Engineer: The target is the flagellar export chaperone FliS from Oscillospiraceae: MNPYQKYMQQSVTTMTPGQLLIALYDKAITEINKAIIFIEEKDIPRAHNSIMRVSDIVDALDAHLKVKYEISDNLAALYQYFRERLVQANVKKDPEILKEILPMITDLRDAFFEANKLVK

The starting design is a 70-residue minibinder: MSLLTELIVQAMKVVKEGSEEDEKKFEELYKEALEKGIKNAPAAVKSVKTMAALQDKEKREKYEKLYKEL

This is the structural model for those sequences.
């Protein structure tokens, strides 16, 4: 097992908060890509399952959480948009909807990945 | 460093330190991001709040279960 594979097997309970967030984004990206492939192959049950996994991750990220220091902002709109687009992608089995949201989620993941390196 | 990344870093400072100066800097960056049409800005800020909440063992248990089940 090479060092990269060993790292990817790290227990979720030992992840830092930043690592866990990135891991959730990475799983969402993986499941979106799988869903696109399954739709194109007409594997509807597996496409459904992959889209539902992305939806579960988005719901968790969209959850209202209390934190020690509140930020003054209106937070809801984009994650709610993702949820609505995922429902439509699943109903219509439309890979173009998934291709629309994939780069938006990827940009979020990449921005957090870079931010985590800058803040310790 | 992208404006989205700058916004996330500043939001992390607010949730960690909470100083009035940090909050004002965050508000300025957030307004700039919206003016420049960065659609991801609200979601990024919400995810910073999620990351801060994940420092609490009770709250993170839900997300660990989600990750394990995927």
């Amino acid at each position: 097992m090479n060092p990269y594979q060993k790292y990817m097997q790290q227990s979720v309970t030992t992840m830092t908060p930043g690592q866990l967030l990135i891991a959730l984004y990475d799983k969402a990206i993986t499941e979106i890509n799988k869903a696109i492939i399954f739709i194109e192959e007409k594997d509807i049950p597996r496409a459904h399952n992959s889209i539902m996994r992305v939806s579960d991750i988005v719901d968790a990220l969209d959850a209202h959480l209390k934190v020690k220091y509140e930020i003054s902002d209106n937070l809801a709109a984009l994650y709610q948009y993702f949820r609505e687009r995922l429902v439509q992608a699943n109903v219509k089995k439309d890979p173009e909807i998934l291709k629309e949201i994939l780069p938006m989620i990827t940009d979020l993941r990449d921005a957090f990945f870079e931010a985590n390196k800058l803040v310790k | 460093m992208s404006l989205l990344t700058e916004l996330i870093v500043q939001a992390m400072k607010v949730v960690k330190e909470g100083s009035e100066e940090d909050e004002k800097k965050f508000e300025e960056l957030y307004k700039e991001a919206l003016e420049k049409g960065i659609k991801n800005a609200p979601a990024a800020v919400k995810s910073v709040k999620t990351m801060a909440a994940l420092q609490d063992k009770e709250k993170r248990e839900k997300y660990e279960k989600l990750y394990k089940e995927l």

Where do they meet?

Analyst: Binder helix 1 lies against target Ala111, Phe112 and Ala115. Helix 3 runs past target Leu21, Tyr25, Asp62 and Tyr79, while helix 4 covers target Leu24, Ile57 and Ala60. These structures, and every verdict on whether binding rises, falls or holds, are computed rather than measured.

Engineer: Binder Ala11 in helix 1 grazes target Ile71, while Lys49 in helix 3 touches target Val67 and pairs with Glu70. Is the Ala11Trp, Lys49Arg variant expected to keep, gain or lose binding?

Analyst: It is likely to lose a great deal. No reliable bound arrangement emerges. Tryptophan may be too bulky for alanine's place, but the two effects cannot be separated.

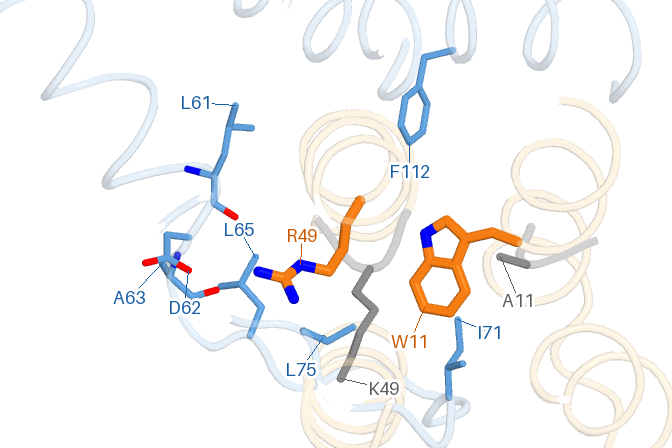
Ala11Trp and Lys49Arg are overlaid on the earlier pose, with old side chains gray, new ones orange and target residues, including Leu65 and Ile71, blue. These views use one predicted model apiece and draw its polar contacts as dashes; a bond that most other predictions lack is treated as absent in the text.

Engineer: Binder Ser47 in helix 3 touches target Leu21 and Phe112 and hydrogen-bonds to Tyr25 and Tyr79. How does Ser47Asp affect the thermodynamic favourability of binding?

Analyst: It is predicted to go up. Asp47 keeps the hydrogen bonds and rests against those tyrosines and Phe112. A carboxylate probably accepts bonds from tyrosine hydroxyls more strongly than serine does. The change enters the parent sequence, the best design so far, on which each new variant is built.

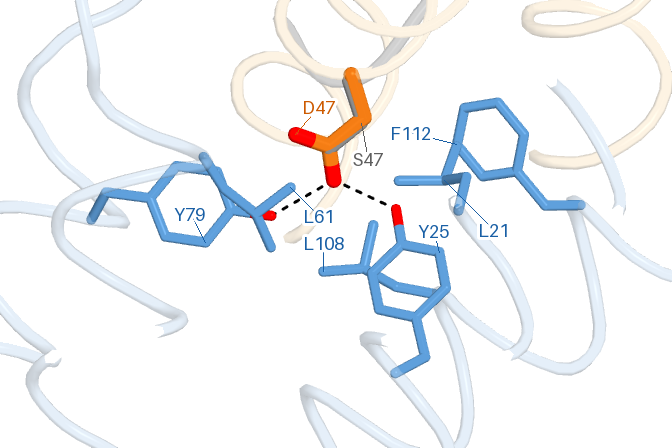
Ser47Asp is shown with target Leu21, Tyr25, Tyr79 and Phe112.

Engineer: Binder Thr5 touches target Glu114 and Ala115. Binder Lys46 bonds to the target backbone at Asp62 and Ala63, as Lys59 does at Lys66. How would you describe the impact of Thr5Val, Lys46Gln and Lys59Asp?

Analyst: Positive, by the prediction, and all are carried forward. Val5 adds target Ala111, Gln46 hydrogen-bonds to target His64, and Asp59 meets target Leu65. Valine plausibly suits the alanine-rich surface, though no single change can take the credit.

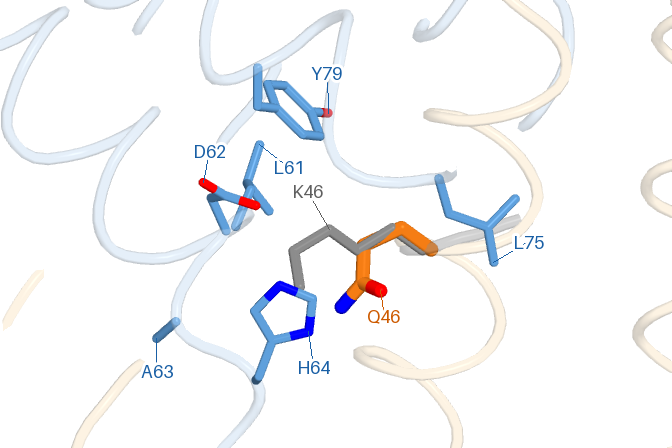
Lys46Gln is shown with target Asp62, Ala63 and His64.

Engineer: The binder's terminal Leu70 lies against target Lys27, Arg53 and Ile57. Which direction does binding move with Leu70Trp?

Analyst: Sharply downward in the model. Tryptophan has the same partners, but other contacts slip, including binder Asp47's packing against target Tyr25. Accommodating the larger ring may disturb the wider fit.

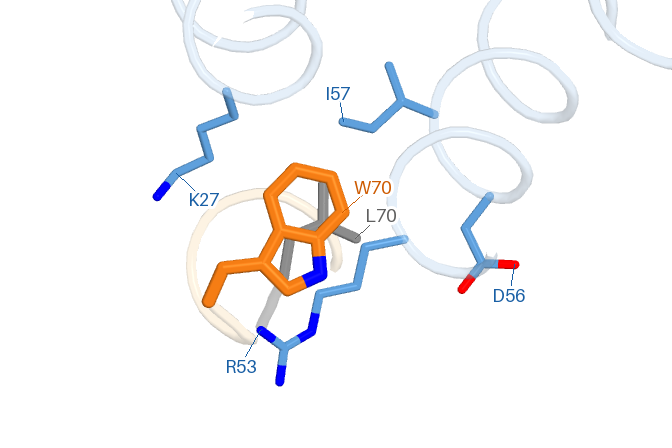
Leu70Trp is shown with target Lys27, Arg53 and Ile57.

Engineer: In binder helix 3, Ala44 brushes target Leu108 and Phe112, and Thr50 brushes target Leu61 and Leu65. Will Ala44Tyr with Thr50Tyr let the binder engage more strongly?

Analyst: No, far less strongly is the prediction, with no dependable placement of the binder. Light contact need not mean spare room, and either ring could crowd the interface.

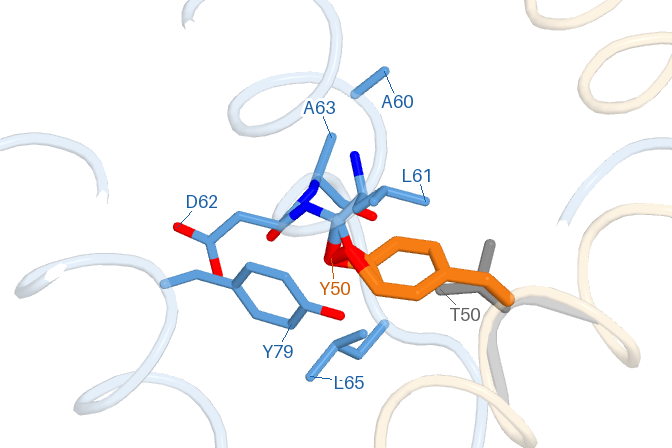
Thr50Tyr is shown with target Leu61, Asp62 and Leu65.

Engineer: Binder Gln46 hydrogen-bonds to target His64. Should we expect Gln46Arg to keep, gain or lose binding?

Analyst: Expect a large loss. Arginine forms a salt bridge with target Asp62 and touches Ala76 and Tyr79, in place of the His64 bond. Those contacts look reasonable and do not explain so steep a drop.

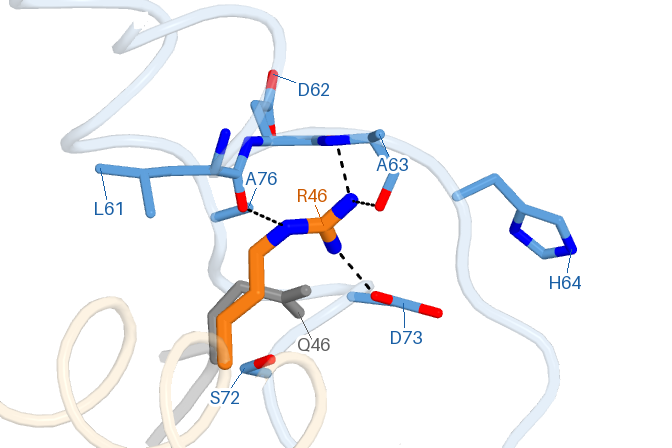
Gln46Arg is shown with target Asp62, His64 and Ala76.

Engineer: Binder Ile8 sits on target Ala111, Phe112 and Ala115, Leu54 on target Pro17 and Leu20, and Glu64 on target Thr13 and Met15. What happens to the favourability of binding with Ile8Pro, Leu54Met and Glu64Ile?

Analyst: It is computed to fall steeply. Met54 adds target Leu21, but Pro8 retains only Ala115, and Ile64 loses a hydrogen bond to the Met15 backbone. Proline may also distort helix 1, although its effect is not isolated.

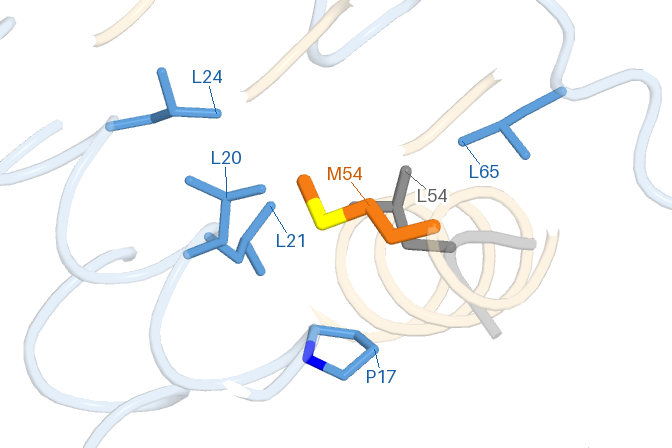
Leu54Met is shown with target Pro17, Leu20 and Leu21.

Engineer: Binder Ile8 rests against target Phe112, which binder Ala44 only skims. What is the impact of Ile8Phe with Ala44Asp?

Analyst: Strongly negative, the prediction suggests, and no convincing complex forms. The cause could be excess bulk at position 8, a charge beside target Leu108 and Phe112, or both.

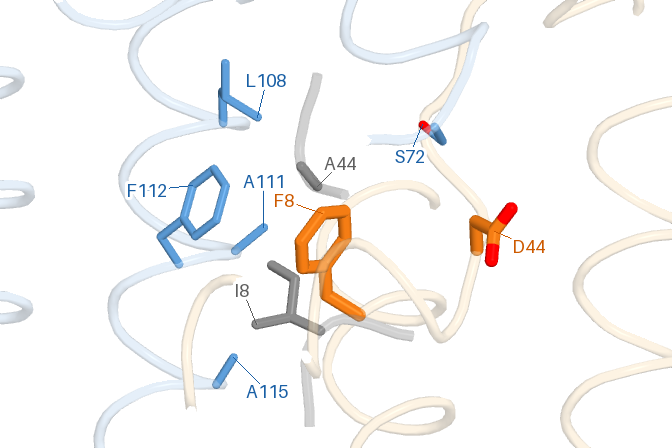
Ile8Phe and Ala44Asp are shown with target Leu108, Ala111 and Phe112.

Engineer: Binder Asp47 bonds to target Tyr25 and Tyr79, beside Leu21 and Phe112. Which way does binding move with Asp47Lys?

Analyst: Far downward, as modelled, leaving the binder's position uncertain. Unlike serine and aspartate, charged lysine cannot accept hydrogen bonds, and it is probably too long for this pocket.

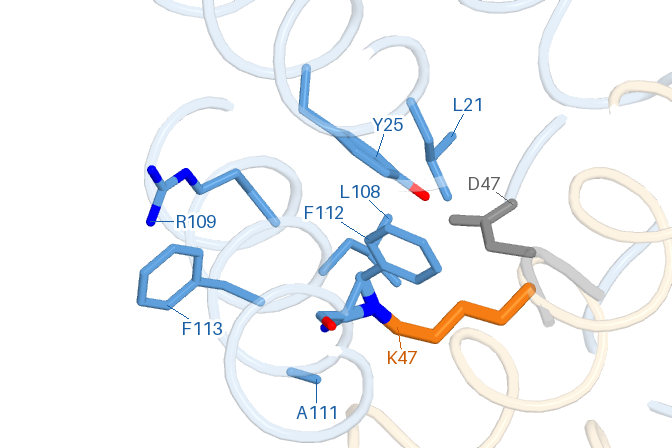
Asp47Lys is shown with target Leu21, Tyr25 and Phe112.

Engineer: Binder Met51 in helix 3 covers target Pro17, Gly18 and Leu21. Will Met51His make the binder hold on more strongly?

Analyst: No, predicted binding is much weaker. Histidine touches target Pro17 and Phe112 but leaves Gly18 and Leu21, and binder Asp47 loses much of its packing. A flexible, nonpolar chain seems to fit here better than a rigid, polar ring.

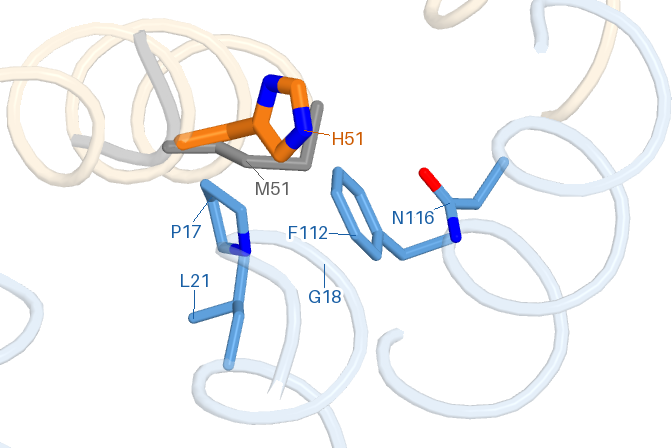
Met51His is shown with target Pro17, Gly18, Leu21 and Phe112.

Engineer: Binder Tyr63 in helix 4 contacts target Leu20, Ala60 and Leu65 and bonds to the Ala60 backbone. Is Tyr63Ile expected to keep, gain or lose binding?

Analyst: It is expected to lose heavily. Isoleucine keeps Leu20 and Ala60 but gives up Leu65 and the hydrogen bond, suggesting that tyrosine's reach and hydroxyl matter.

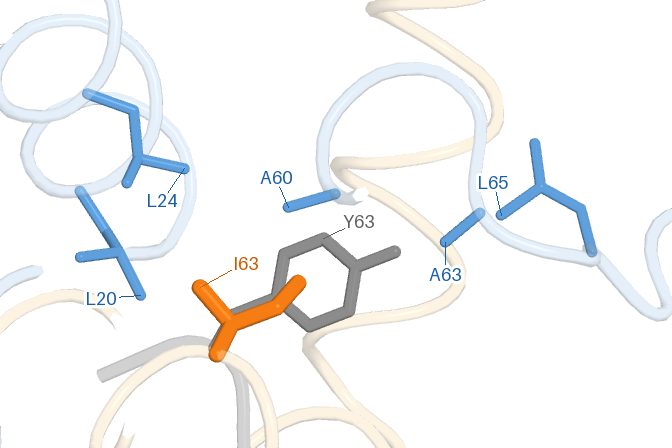
Tyr63Ile is shown with target Leu20, Ala60 and Leu65.

Engineer: Binder Val5 touches target Ala111, Glu114 and Ala115, Met51 covers the target's Pro17 patch, and Tyr67 meets target Met15, Ala23, Leu24 and Lys27. How do Val5Met, Met51Arg and Tyr67Val affect the favourability of binding?

Analyst: It drops greatly in the prediction, and the binder shifts. Met5 leaves the alanines and reaches target Leu118, Arg51 keeps only Pro17, and Val67 trades Met15 and Lys27 for target Leu20. Harm from a polar residue at 51 would agree with the histidine result, but any of these changes could contribute.

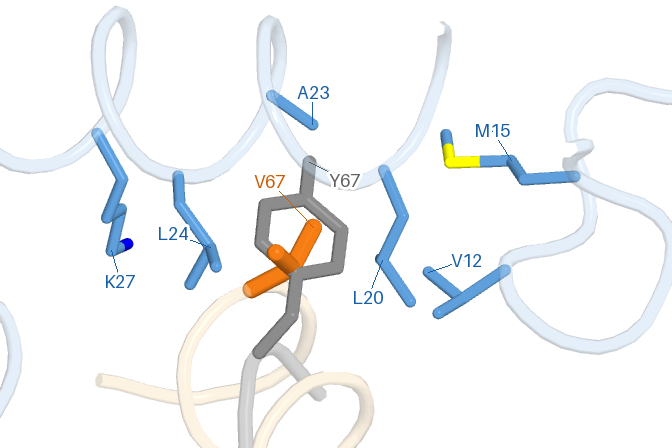
Tyr67Val is shown with target Met15, Leu20, Ala23 and Leu24.

Engineer: In binder helix 4, Arg60 touches target Pro17 and bonds to the Met15 backbone, while Leu66 scarcely reaches target Asp56 and Ala60. How would you rate the impact of Arg60Tyr with Leu66Phe?

Analyst: Positive, as computed, so both join the parent sequence. Tyr60 preserves the backbone bond and lies against target Thr14, Met15, Pro17 and Leu20. Phe66 settles among target Leu24, Asp56, Ile57 and Ala60. The rings probably bury more surface, though their separate shares are unknown.

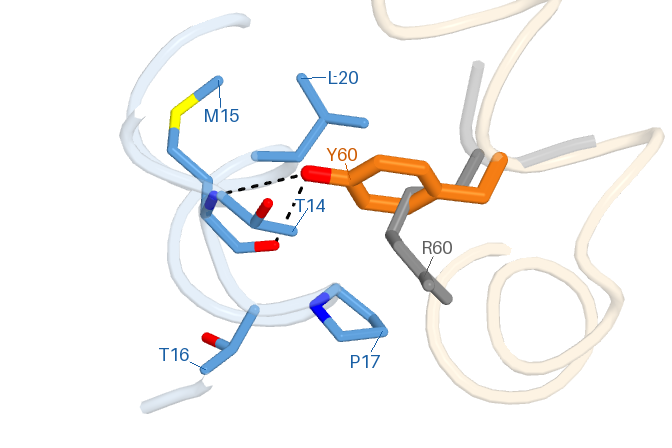
Arg60Tyr is shown with target Thr14, Met15, Pro17 and Leu20.

Engineer: Binder Ala43 in helix 3 touches target Leu78, Tyr79 and Leu108. In which direction does Ala43Lys move binding?

Analyst: Upward in the prediction, and the change is kept. Lysine lies along target Phe82 and Leu108 and forms a salt bridge with Asp62. That apparently outweighs the costs: binder Asp47 loses its bond to target Tyr79 and sits near the like-charged Asp62, and binder Lys49 parts from target Glu70.

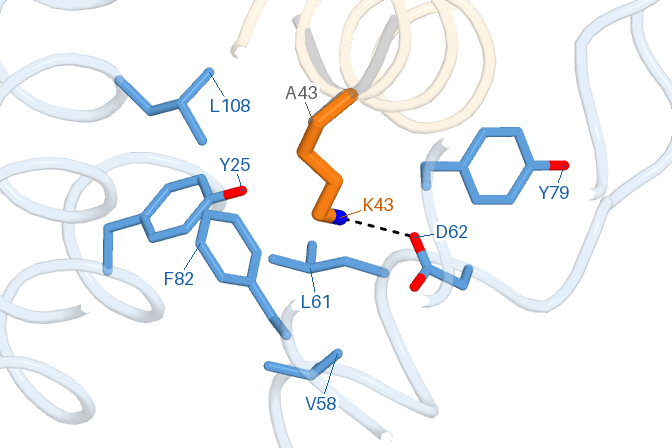
Ala43Lys is shown with target Asp62, Phe82 and Leu108.

Engineer: Binder Ala44 skims target Leu108 and Phe112, Tyr63 bonds to target Ala60, and Phe66 sits between target Leu24 and Ala60. Will Ala44Gly, Tyr63Phe and Phe66Leu strengthen engagement?

Analyst: No, it is predicted to weaken greatly, and the binder moves. Gly44 makes no lasting contact, Leu66 loses Ala60, and Phe63 finds new neighbours but lacks the hydrogen bond. The missing hydroxyl, reduced packing at 66 or glycine's tendency to loosen helices could each be responsible.

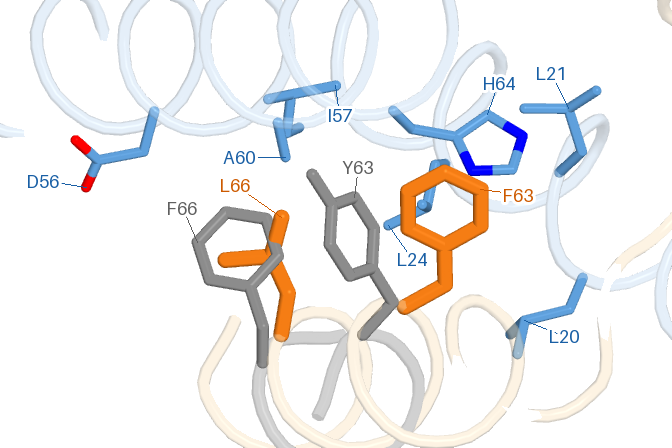
Tyr63Phe and Phe66Leu are shown with target Leu24, Ile57 and Ala60.

Engineer: Binder Ile8 and Met12 both rest on target Phe112 and Ala115, and Lys43 pairs with target Asp62. Would you expect Ile8Leu, Met12Tyr and Lys43Arg together to keep, gain or lose binding?

Analyst: A large loss is expected, with no trustworthy bound structure. Leucine and arginine preserve the old chemistry, but their shapes, or tyrosine's bulk, may not fit.

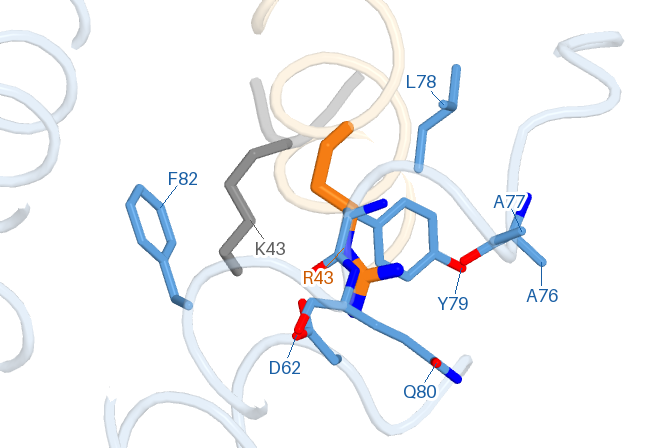
Lys43Arg is overlaid on the earlier pose, with target Asp62, Tyr79 and Phe82.

Engineer: Binder Ala44 lightly contacts target Leu108 and Phe112, and Gln46 now leans on target Asp62. How is the favourability of binding affected by Ala44Val with Gln46Thr?

Analyst: It goes down in the model. Valine adds no real packing, while Thr46 hydrogen-bonds to Asp62. Binder Tyr30 loses target Asp73 and binder Asp59 loses target Leu65, which may offset the new bond.

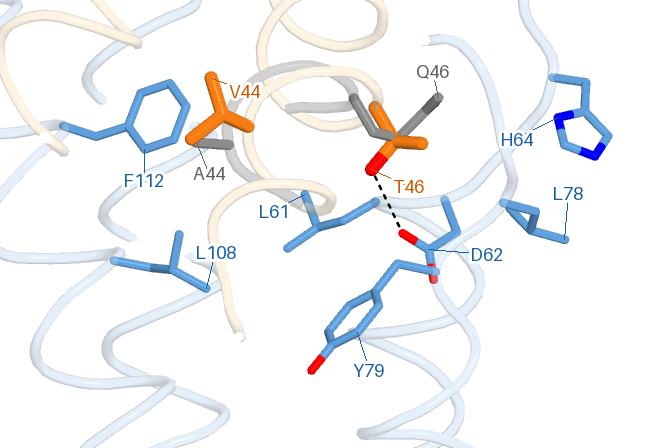
Ala44Val and Gln46Thr are shown with target Asp62, Leu108 and Phe112.

Engineer: Which design comes out best?

Analyst: The one carrying Thr5Val, Ala43Lys, Lys46Gln, Ser47Asp, Lys59Asp, Arg60Tyr and Leu66Phe, which is predicted to bind far better than the start: MSLLVELIVQAMKVVKEGSEEDEKKFEELYKEALEKGIKNAPKAVQDVKTMAALQDKEDYEKYEKFYKEL

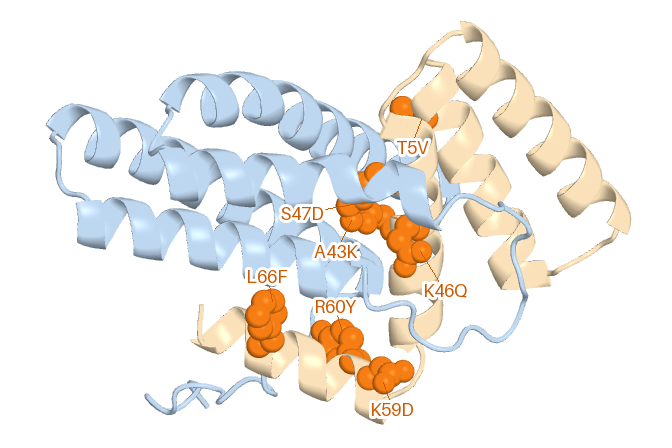
The final complex shows the target in pale blue, the binder in pale orange and side chains that differ from the start as orange spheres.

Engineer: What does this target want from a binder?

Analyst: On binder helix 3, the predictions favour a short hydrogen-bond acceptor, Asp47, facing target Tyr25, along with Lys43 reaching target Asp62 and nonpolar Met51 over target Pro17. Position 46 does better with glutamine than arginine.

On helix 4, they favour Tyr63 for its packing and backbone bond, and aromatic residues at 60 and 66, which are supported only as a pair. On helix 1, nonpolar Val5, Ile8 and Met12 cover the surface around target Phe112 and Ala115.

They argue against lysine at binder position 47, histidine at 51, isoleucine at 63 and tryptophan at 70. Every variant replacing Ile8 or Ala44 also fares worse, although always alongside other changes, so keeping both is the cautious choice.